# Designing a minibinder for Ferrimicrobium thymidylate kinase

Target, thymidylate kinase from Ferrimicrobium: MLEGPDRVGKSTQVEQLAHLLRQRGRSVLVSREPGGDALGEAIRTMVLASHLDPWTEIFLFLAGRARHLDEVIEPALAHGELVLLDRYTPSTLVYQGAELGDEVVAELCSLPVFRTPELTIILDRELPLAELEASDRFESTGLAGWQVRRSRYLSFSHRFGWTTVSGEGSEEEVVLRLLDVLTAAGIIE

Starting binder: SIAYVQELFLLFYRDFIIPRGDKLNEESLKVTEQFAEKVKELEESDSPEEFRRFKAELREEFARHR

Backbone model:
């Protein structure tokens, strides 16, 4: 699965990685959380449109995750597909952990119904001031909030033994690093 | 304890979310908000007796929304 803060190029890299893997003859499913199925897309819409209390929000996200696993991910894995996820447990820890406490959220995400990915990658880069200032993107917590989330992703990566990959350089350079990591982990040849 | 929260989440998922399929509306959100509020109270109290009572109440409530 591929994770990281906003503006590190994660969505672009997921799609490019899927394209390259498919060119190598792999059956690849790309999905995201919240989303990936009808319930997950409804949850995504509701969370984006509403200000939900943190407990309500996490229960909706976790319900969507459980359903997404049952309806989308597990069937794909059973058919021999490689599954690339855009956000999973790392996002829940970084975003909901800040509101509810890291240990509470980590324990909730550790329920056996929530599959552990074979590989968790945190895509990381510094955000240039020019890119941030030129961004047309809505940002509710500003640069300081972004830096806190980045720091939290890196801290969890260290704690849980996830793989941090540099998002610096061209899109091609980054996707080649991702392929190298997948190869080193034995996910691909 | 967090063990109570985990068990209550599984009840919520299996008895409320699964039966509703893909339908998530304002009623579903309201039930979810009520569930979340009660779970928060129980997590703070950490009472086994309150946990068992609340779990039984939820099974009945979720059956009505099926």
């Amino acid at each position: 699965m591929l994770e990281g803060p906003d503006r590190v190029g994660k969505s672009t890299q997921v799609e490019q990685l899927a394209h390259l893997l498919r060119q190598r003859g792999r059956s690849v499913l790309v999905s995201r959380e919240p989303g990936g199925d009808a319930l997950g897309e409804a949850i995504r819409t509701m969370v984006l449109a509403s200000h939900l209390d943190p407990w309500t929000e996490i229960f909706l996200f976790l319900a969507g995750r459980a359903r997404h696993l049952d309806e989308v991910i597990e069937p794909a894995l059973a058919h021999g597909e490689l599954v690339l996820l855009d956000r999973y447990t790392p996002s829940t820890l970084v975003y909901q952990g800040a509101e509810l406490g890291d240990e509470v959220v980590a324990e909730l995400c550790s329920l056996p119904v929530f599959r552990t990915p074979e590989l968790t990658i945190i895509l990381d880069r510094e955000l240039p001031l020019a890119e941030l200032e030129a961004s047309d993107r809505f940002e509710s917590t500003g640069l300081a909030g972004w830096q806190v989330r980045r720091s939290r992703y890196l801290s969890f990566s260290h704690r849980f033994g996830w793989t941090t990959v540099s998002g610096e350089g061209s899109e091609e350079e980054v996707v080649l690093r991702l392929l190298d990591v997948l190869t080193a982990a034995g996910i691909i040849e | 304890s967090i063990a109570y929260v985990q068990e209550l989440f599984l009840l919520f998922y299996r008895d409320f979310i699964i039966p509703r399929g893909d339908k998530l509306n304002e009623e579903s959100l309201k039930v979810t908000e009520q569930f979340a509020e009660k779970v928060k109270e129980l997590e703070e109290s950490d009472s086994p007796e309150e946990f068992r009572r609340f779990k039984a109440e939820l099974r009945e409530e979720f059956a009505r929304h099926r």

Every structure and effect on binding described here is predicted by computer, not measured.

## Design 1

Problem: Binder I2 touches target V104, E107 and L108. What does I2T do?

Solution: The ranking barely moves, and I2 stays. T2 retains only E107, while binder F12 settles against target F59. The lost hydrophobic contacts may be minor or offset.

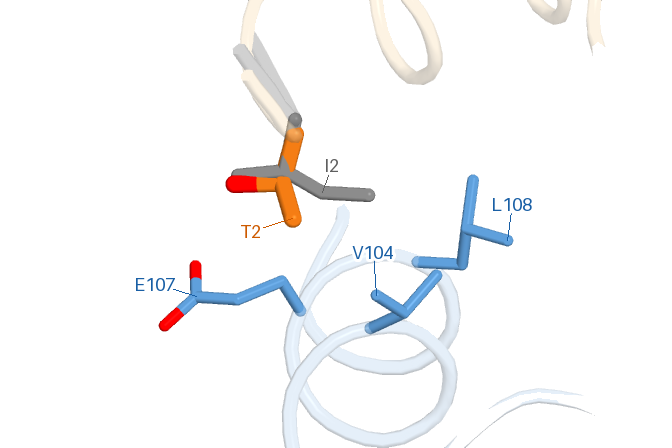
I2T beside target V104, E107 and L108, with the old side chain gray, the new one orange and target residues blue. The close-ups each come from a single predicted structure, whose polar contacts are dashed; the description keeps to bonds found in a majority of the models.

## Design 2

Problem: In the binder's loop, D22 touches target A38 and forms a salt bridge with R67. How does D22Q fare?

Solution: Predicted binding is about the same, so D22 stays. Neutral Q22 keeps A38 but loses the bridge, and binder F12 again meets target F59. The bridge seems dispensable.

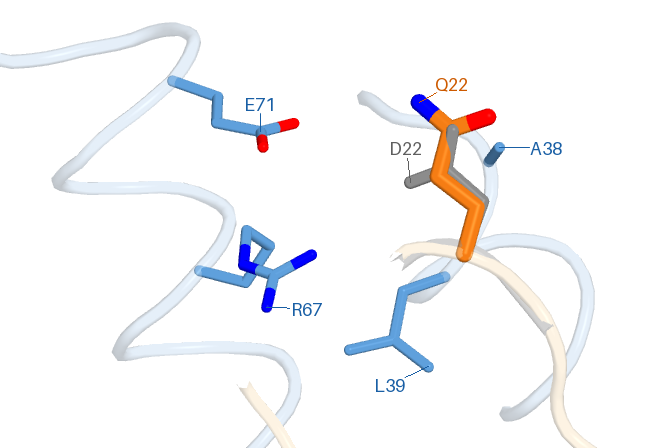
D22Q near target A38, L39, R67 and E71.

## Design 3

Problem: The binder's first helix sets F9 among target F59, L62, A63, L111 and F114; its second sets A36 against W55, T56 and F59. What follows from F9Y with A36P?

Solution: The design ranks far lower and is discarded. No reliable complex emerges. A buried hydroxyl or a helix-disrupting proline could be responsible.

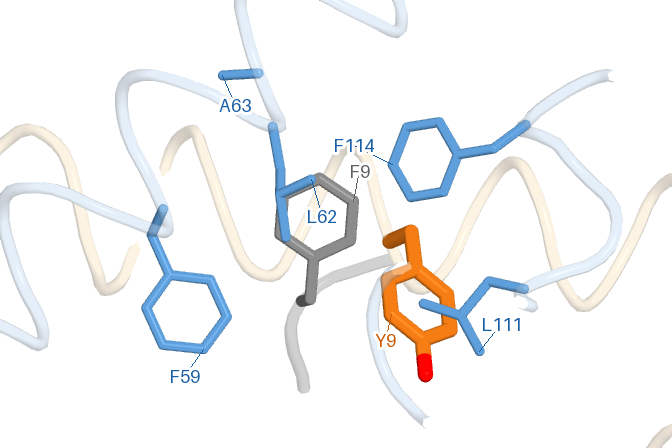
F9Y among target F59, L62, A63, L111 and F114.

## Design 4

Problem: F12, in the binder's first helix, only grazes target F59 and A63. What is the effect of F12K?

Solution: It is predicted to diminish binding greatly, so F12 stays. The binder's placement becomes uncertain. Such light contacts cannot explain this; perhaps the ring supports the fold, or a charge is poorly tolerated beside this hydrophobic surface.

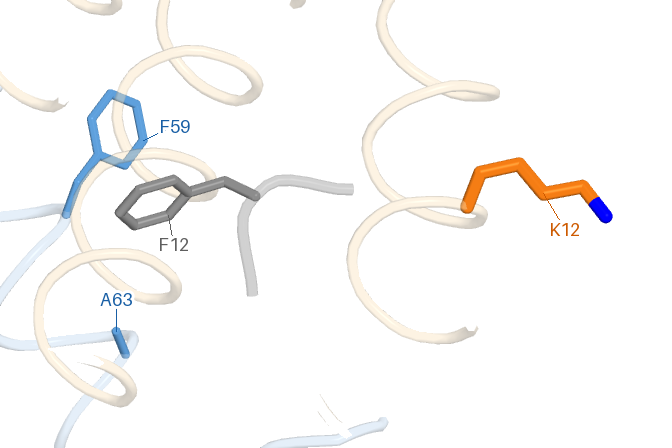
F12K overlaid on the earlier design's pose, beside target F59 and A63.

## Design 5

Problem: Binder F12 brushes target F59 and A63, and second-helix V39 rests against that same F59. What about F12M with V39I?

Solution: The pair comes out far behind in the prediction and is dropped. With no dependable bound structure, the cause is unclear, but staying hydrophobic is apparently insufficient. Shape may matter at either position.

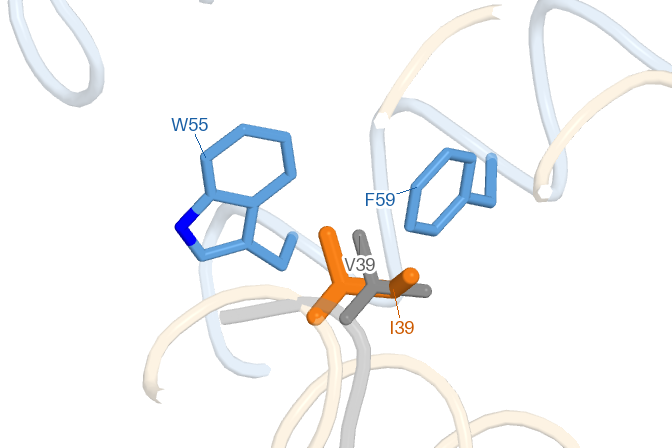
V39I beside target W55 and F59.

## Design 6

Problem: Binder L10 touches target L111 and V113, and binder V39 touches F59. Binder Y13 lies against A63, A66 and R67, hydrogen-bonding to D70 and the A66 and R67 backbone. How do L10M, Y13L and V39R fare?

Solution: They are computed to be highly unfavorable and are not kept. No trustworthy binding arrangement appears. Leucine cannot reproduce tyrosine's hydrogen bonds, and arginine brings charge to a hydrophobic patch; either might contribute.

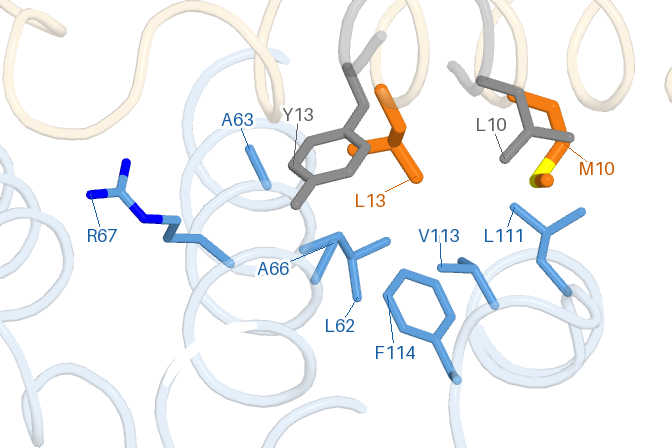
Y13L and L10M near target A63, A66, R67, L111 and V113.

## Design 7

Problem: The backbone of binder loop residue G21 hydrogen-bonds to target R67. What happens with G21W?

Solution: It ranks lower, so glycine remains. W21 leans on R67 without that bond, and binder D22 loses its A38 contact and R67 salt bridge, although binder V39 gains target W55. The bulky residue probably distorts the loop.

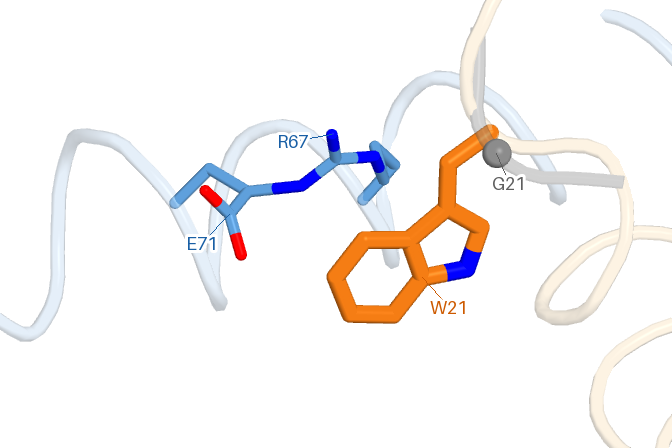
G21W beside target R67 and E71.

## Design 8

Problem: Q6, in the binder's first helix, touches target L111 and hydrogen-bonds to the E107 backbone. What does Q6K do?

Solution: It is predicted to boost binding, giving the best design so far. K6 trades the backbone bond for a salt bridge with E107 and lies along both E107 and L111. Pairing opposite charges likely explains the gain.

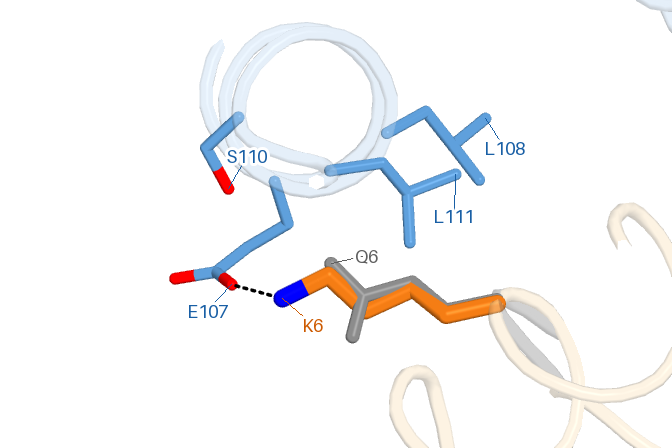
Q6K near target E107, L108, S110 and L111.

## Design 9

Problem: Binder loop residue L24 touches target L39, A42, I43 and M46. In the binder's second helix, V39 now touches target W55 and F59, and E43 touches W55. How do L24M, V39A and E43L compare?

Solution: They come out ahead in the prediction and all carry forward. M24 additionally reaches target L60, A39 keeps only F59, and L43 spans W55 and V104. Binder K6 gains a hydrogen bond to target S110, while binder I2 loses V104. Better hydrophobic coverage may help, though no single change can be credited.

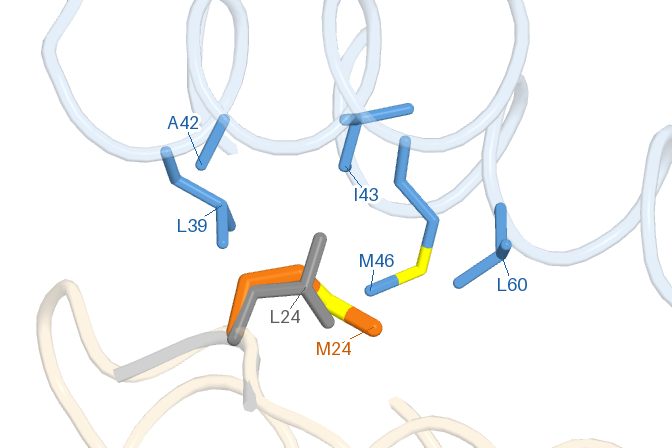
L24M among target L39, A42, I43, M46 and L60.

## Design 10

Problem: Binder K6 engages target E107, S110 and L111; binder L10 touches L111 and V113; binder G21 bonds to R67. What results from K6L, L10V and G21N?

Solution: The design ranks far lower and is set aside. L6 touches L108 and L111 but loses lysine's polar bonds, V10 makes no lasting contact, and N21 merely skims R67. Binder M24 also loses target I43, M46 and L60, suggesting that helix and loop both loosen.

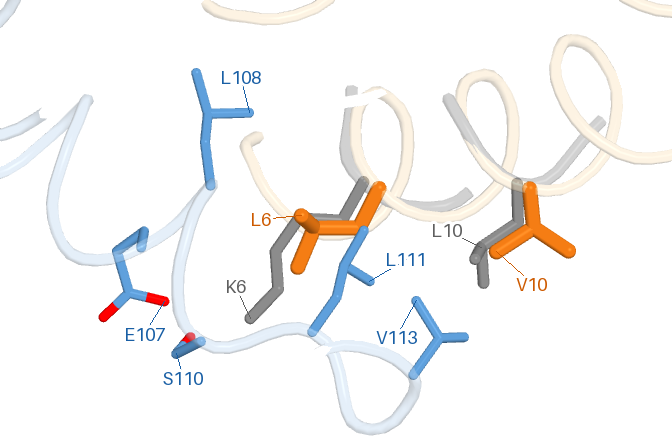
K6L and L10V near target E107, L108, S110, L111 and V113.

## Design 11

Problem: Binder F12 grazes target F59 and A63, binder Y13 bonds to A66, R67 and D70, and binder A36 meets W55, T56 and F59. What do F12M, Y13Q and A36V do?

Solution: They are predicted to diminish binding sharply, and none is kept. The complex cannot be modelled reliably. Lost aromatic rings or crowding by valine are plausible causes.

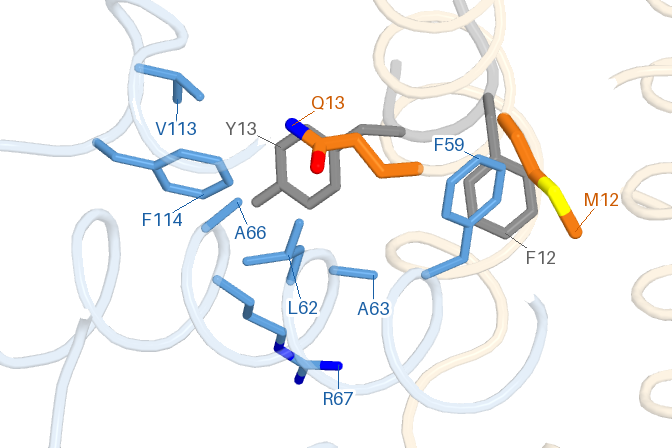
Y13Q and F12M near target F59, A63, A66 and R67.

## Design 12

Problem: Binder M24 sits among target L39, A42, I43, M46 and L60, while binder L43 touches W55 and V104. What if M24L and L43E restore the original residues?

Solution: The reversal is computed to be unfavorable, so M24 and L43 stay. L24 loses target L60 and E43 loses V104. At least one of the replaced residues thus appears useful.

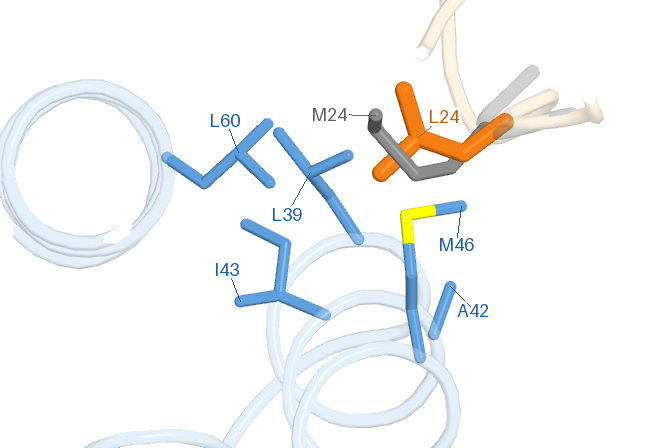
M24L among target L39, A42, I43, M46 and L60.

## Design 13

Problem: Binder F12 lightly contacts target F59 and A63, while E61, in the binder's third helix, has no persistent target partner. How does F12Y with E61L fare?

Solution: It ranks higher and becomes the best design so far. Y12 only brushes target F59, L60 and A63, and L61 gains no stable contact. The interface does not explain the gain; either change might steady the fold.

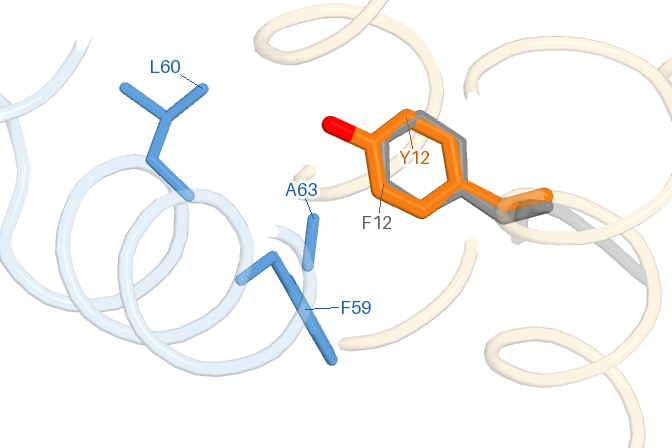
F12Y beside target F59, L60 and A63.

## Design 14

Problem: Binder K6 bonds to target E107 and S110 and touches L111; binder A39 touches F59. What follows from K6L with A39V?

Solution: The pair falls behind in the prediction and is dropped. L6 keeps only L111, V39 still meets F59, and binder L10 loses L111. Losing lysine's polar bonds is a likely cost, though valine may contribute.

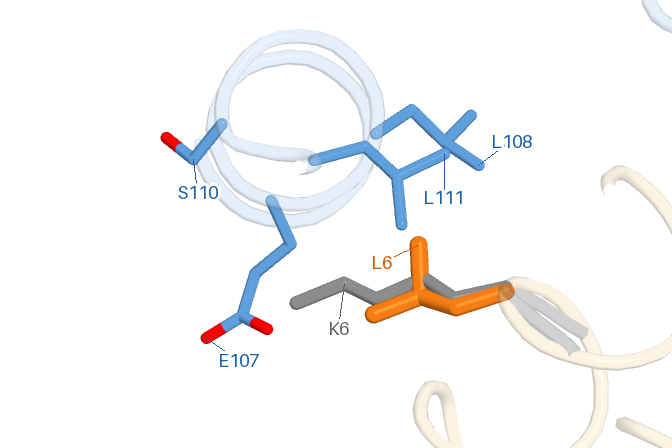
K6L near target E107, L108, S110 and L111.

## Design 15

Problem: With binder K6 still against target E107, S110 and L111, and binder A39 against F59, what do K6Q and A39V do?

Solution: The design ranks lower, so neither is kept. Q6 touches L111 and bonds to the E107 backbone, but the salt bridge and S110 bond disappear. V39 adds target W55. This again suggests that the charge matters, although valine's effect is not separated.

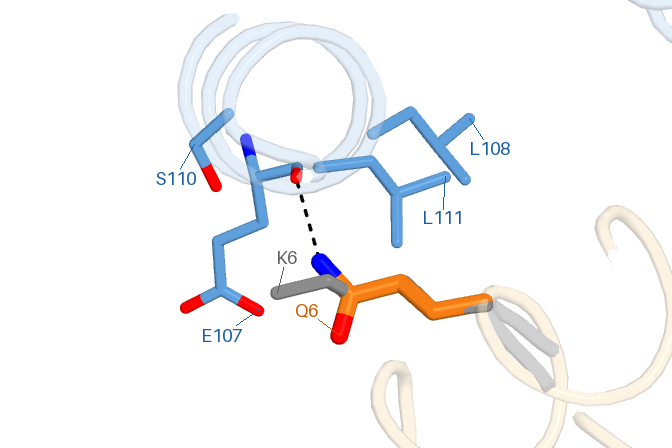
K6Q near target E107, L108, S110 and L111.

## What this target wants from a binder

Design 13 is the overall best and ranks far higher than the start. It carries Q6K, F12Y, L24M, V39A, E43L and E61L, and its interface is predicted with confidence.

Final binder: SIAYVKELFLLYYRDFIIPRGDKMNEESLKVTEQFAEKAKELLESDSPEEFRRFKAELRELFARHR

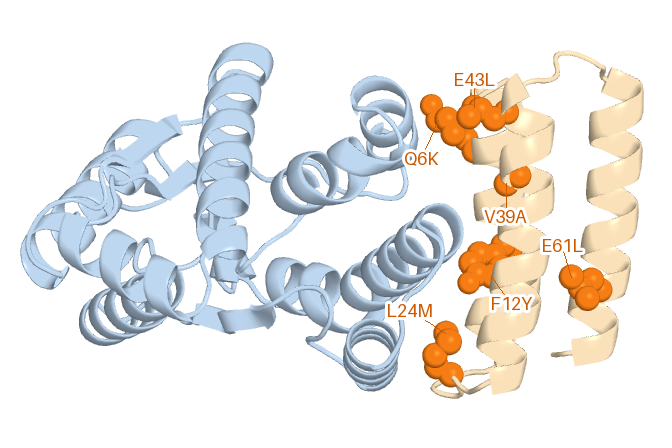
The final complex, with the target pale blue, the binder pale orange and side chains that differ from the start as orange spheres.

The predictions favor covering the target's hydrophobic surface around W55, F59, L60 and L111, using binder F9 and L10 alongside small A36 and A39. They also favor hydrophobic M24 and L43 together, reaching target L60 and V104. An aromatic ring seems preferred at binder position 12, despite its light contact.

Among polar contacts, they favor positive K6 opposite target E107, Y13 bonding to target A66, R67 and D70, and glycine at loop position 21. Binder positions 2 and 22 tolerate the changes tried.

The clearest things to avoid are lysine at binder position 12 and tryptophan at 21. Altering F9, L10, Y13 or A36, or placing arginine at 39, also looks risky, though that evidence comes only from combined changes.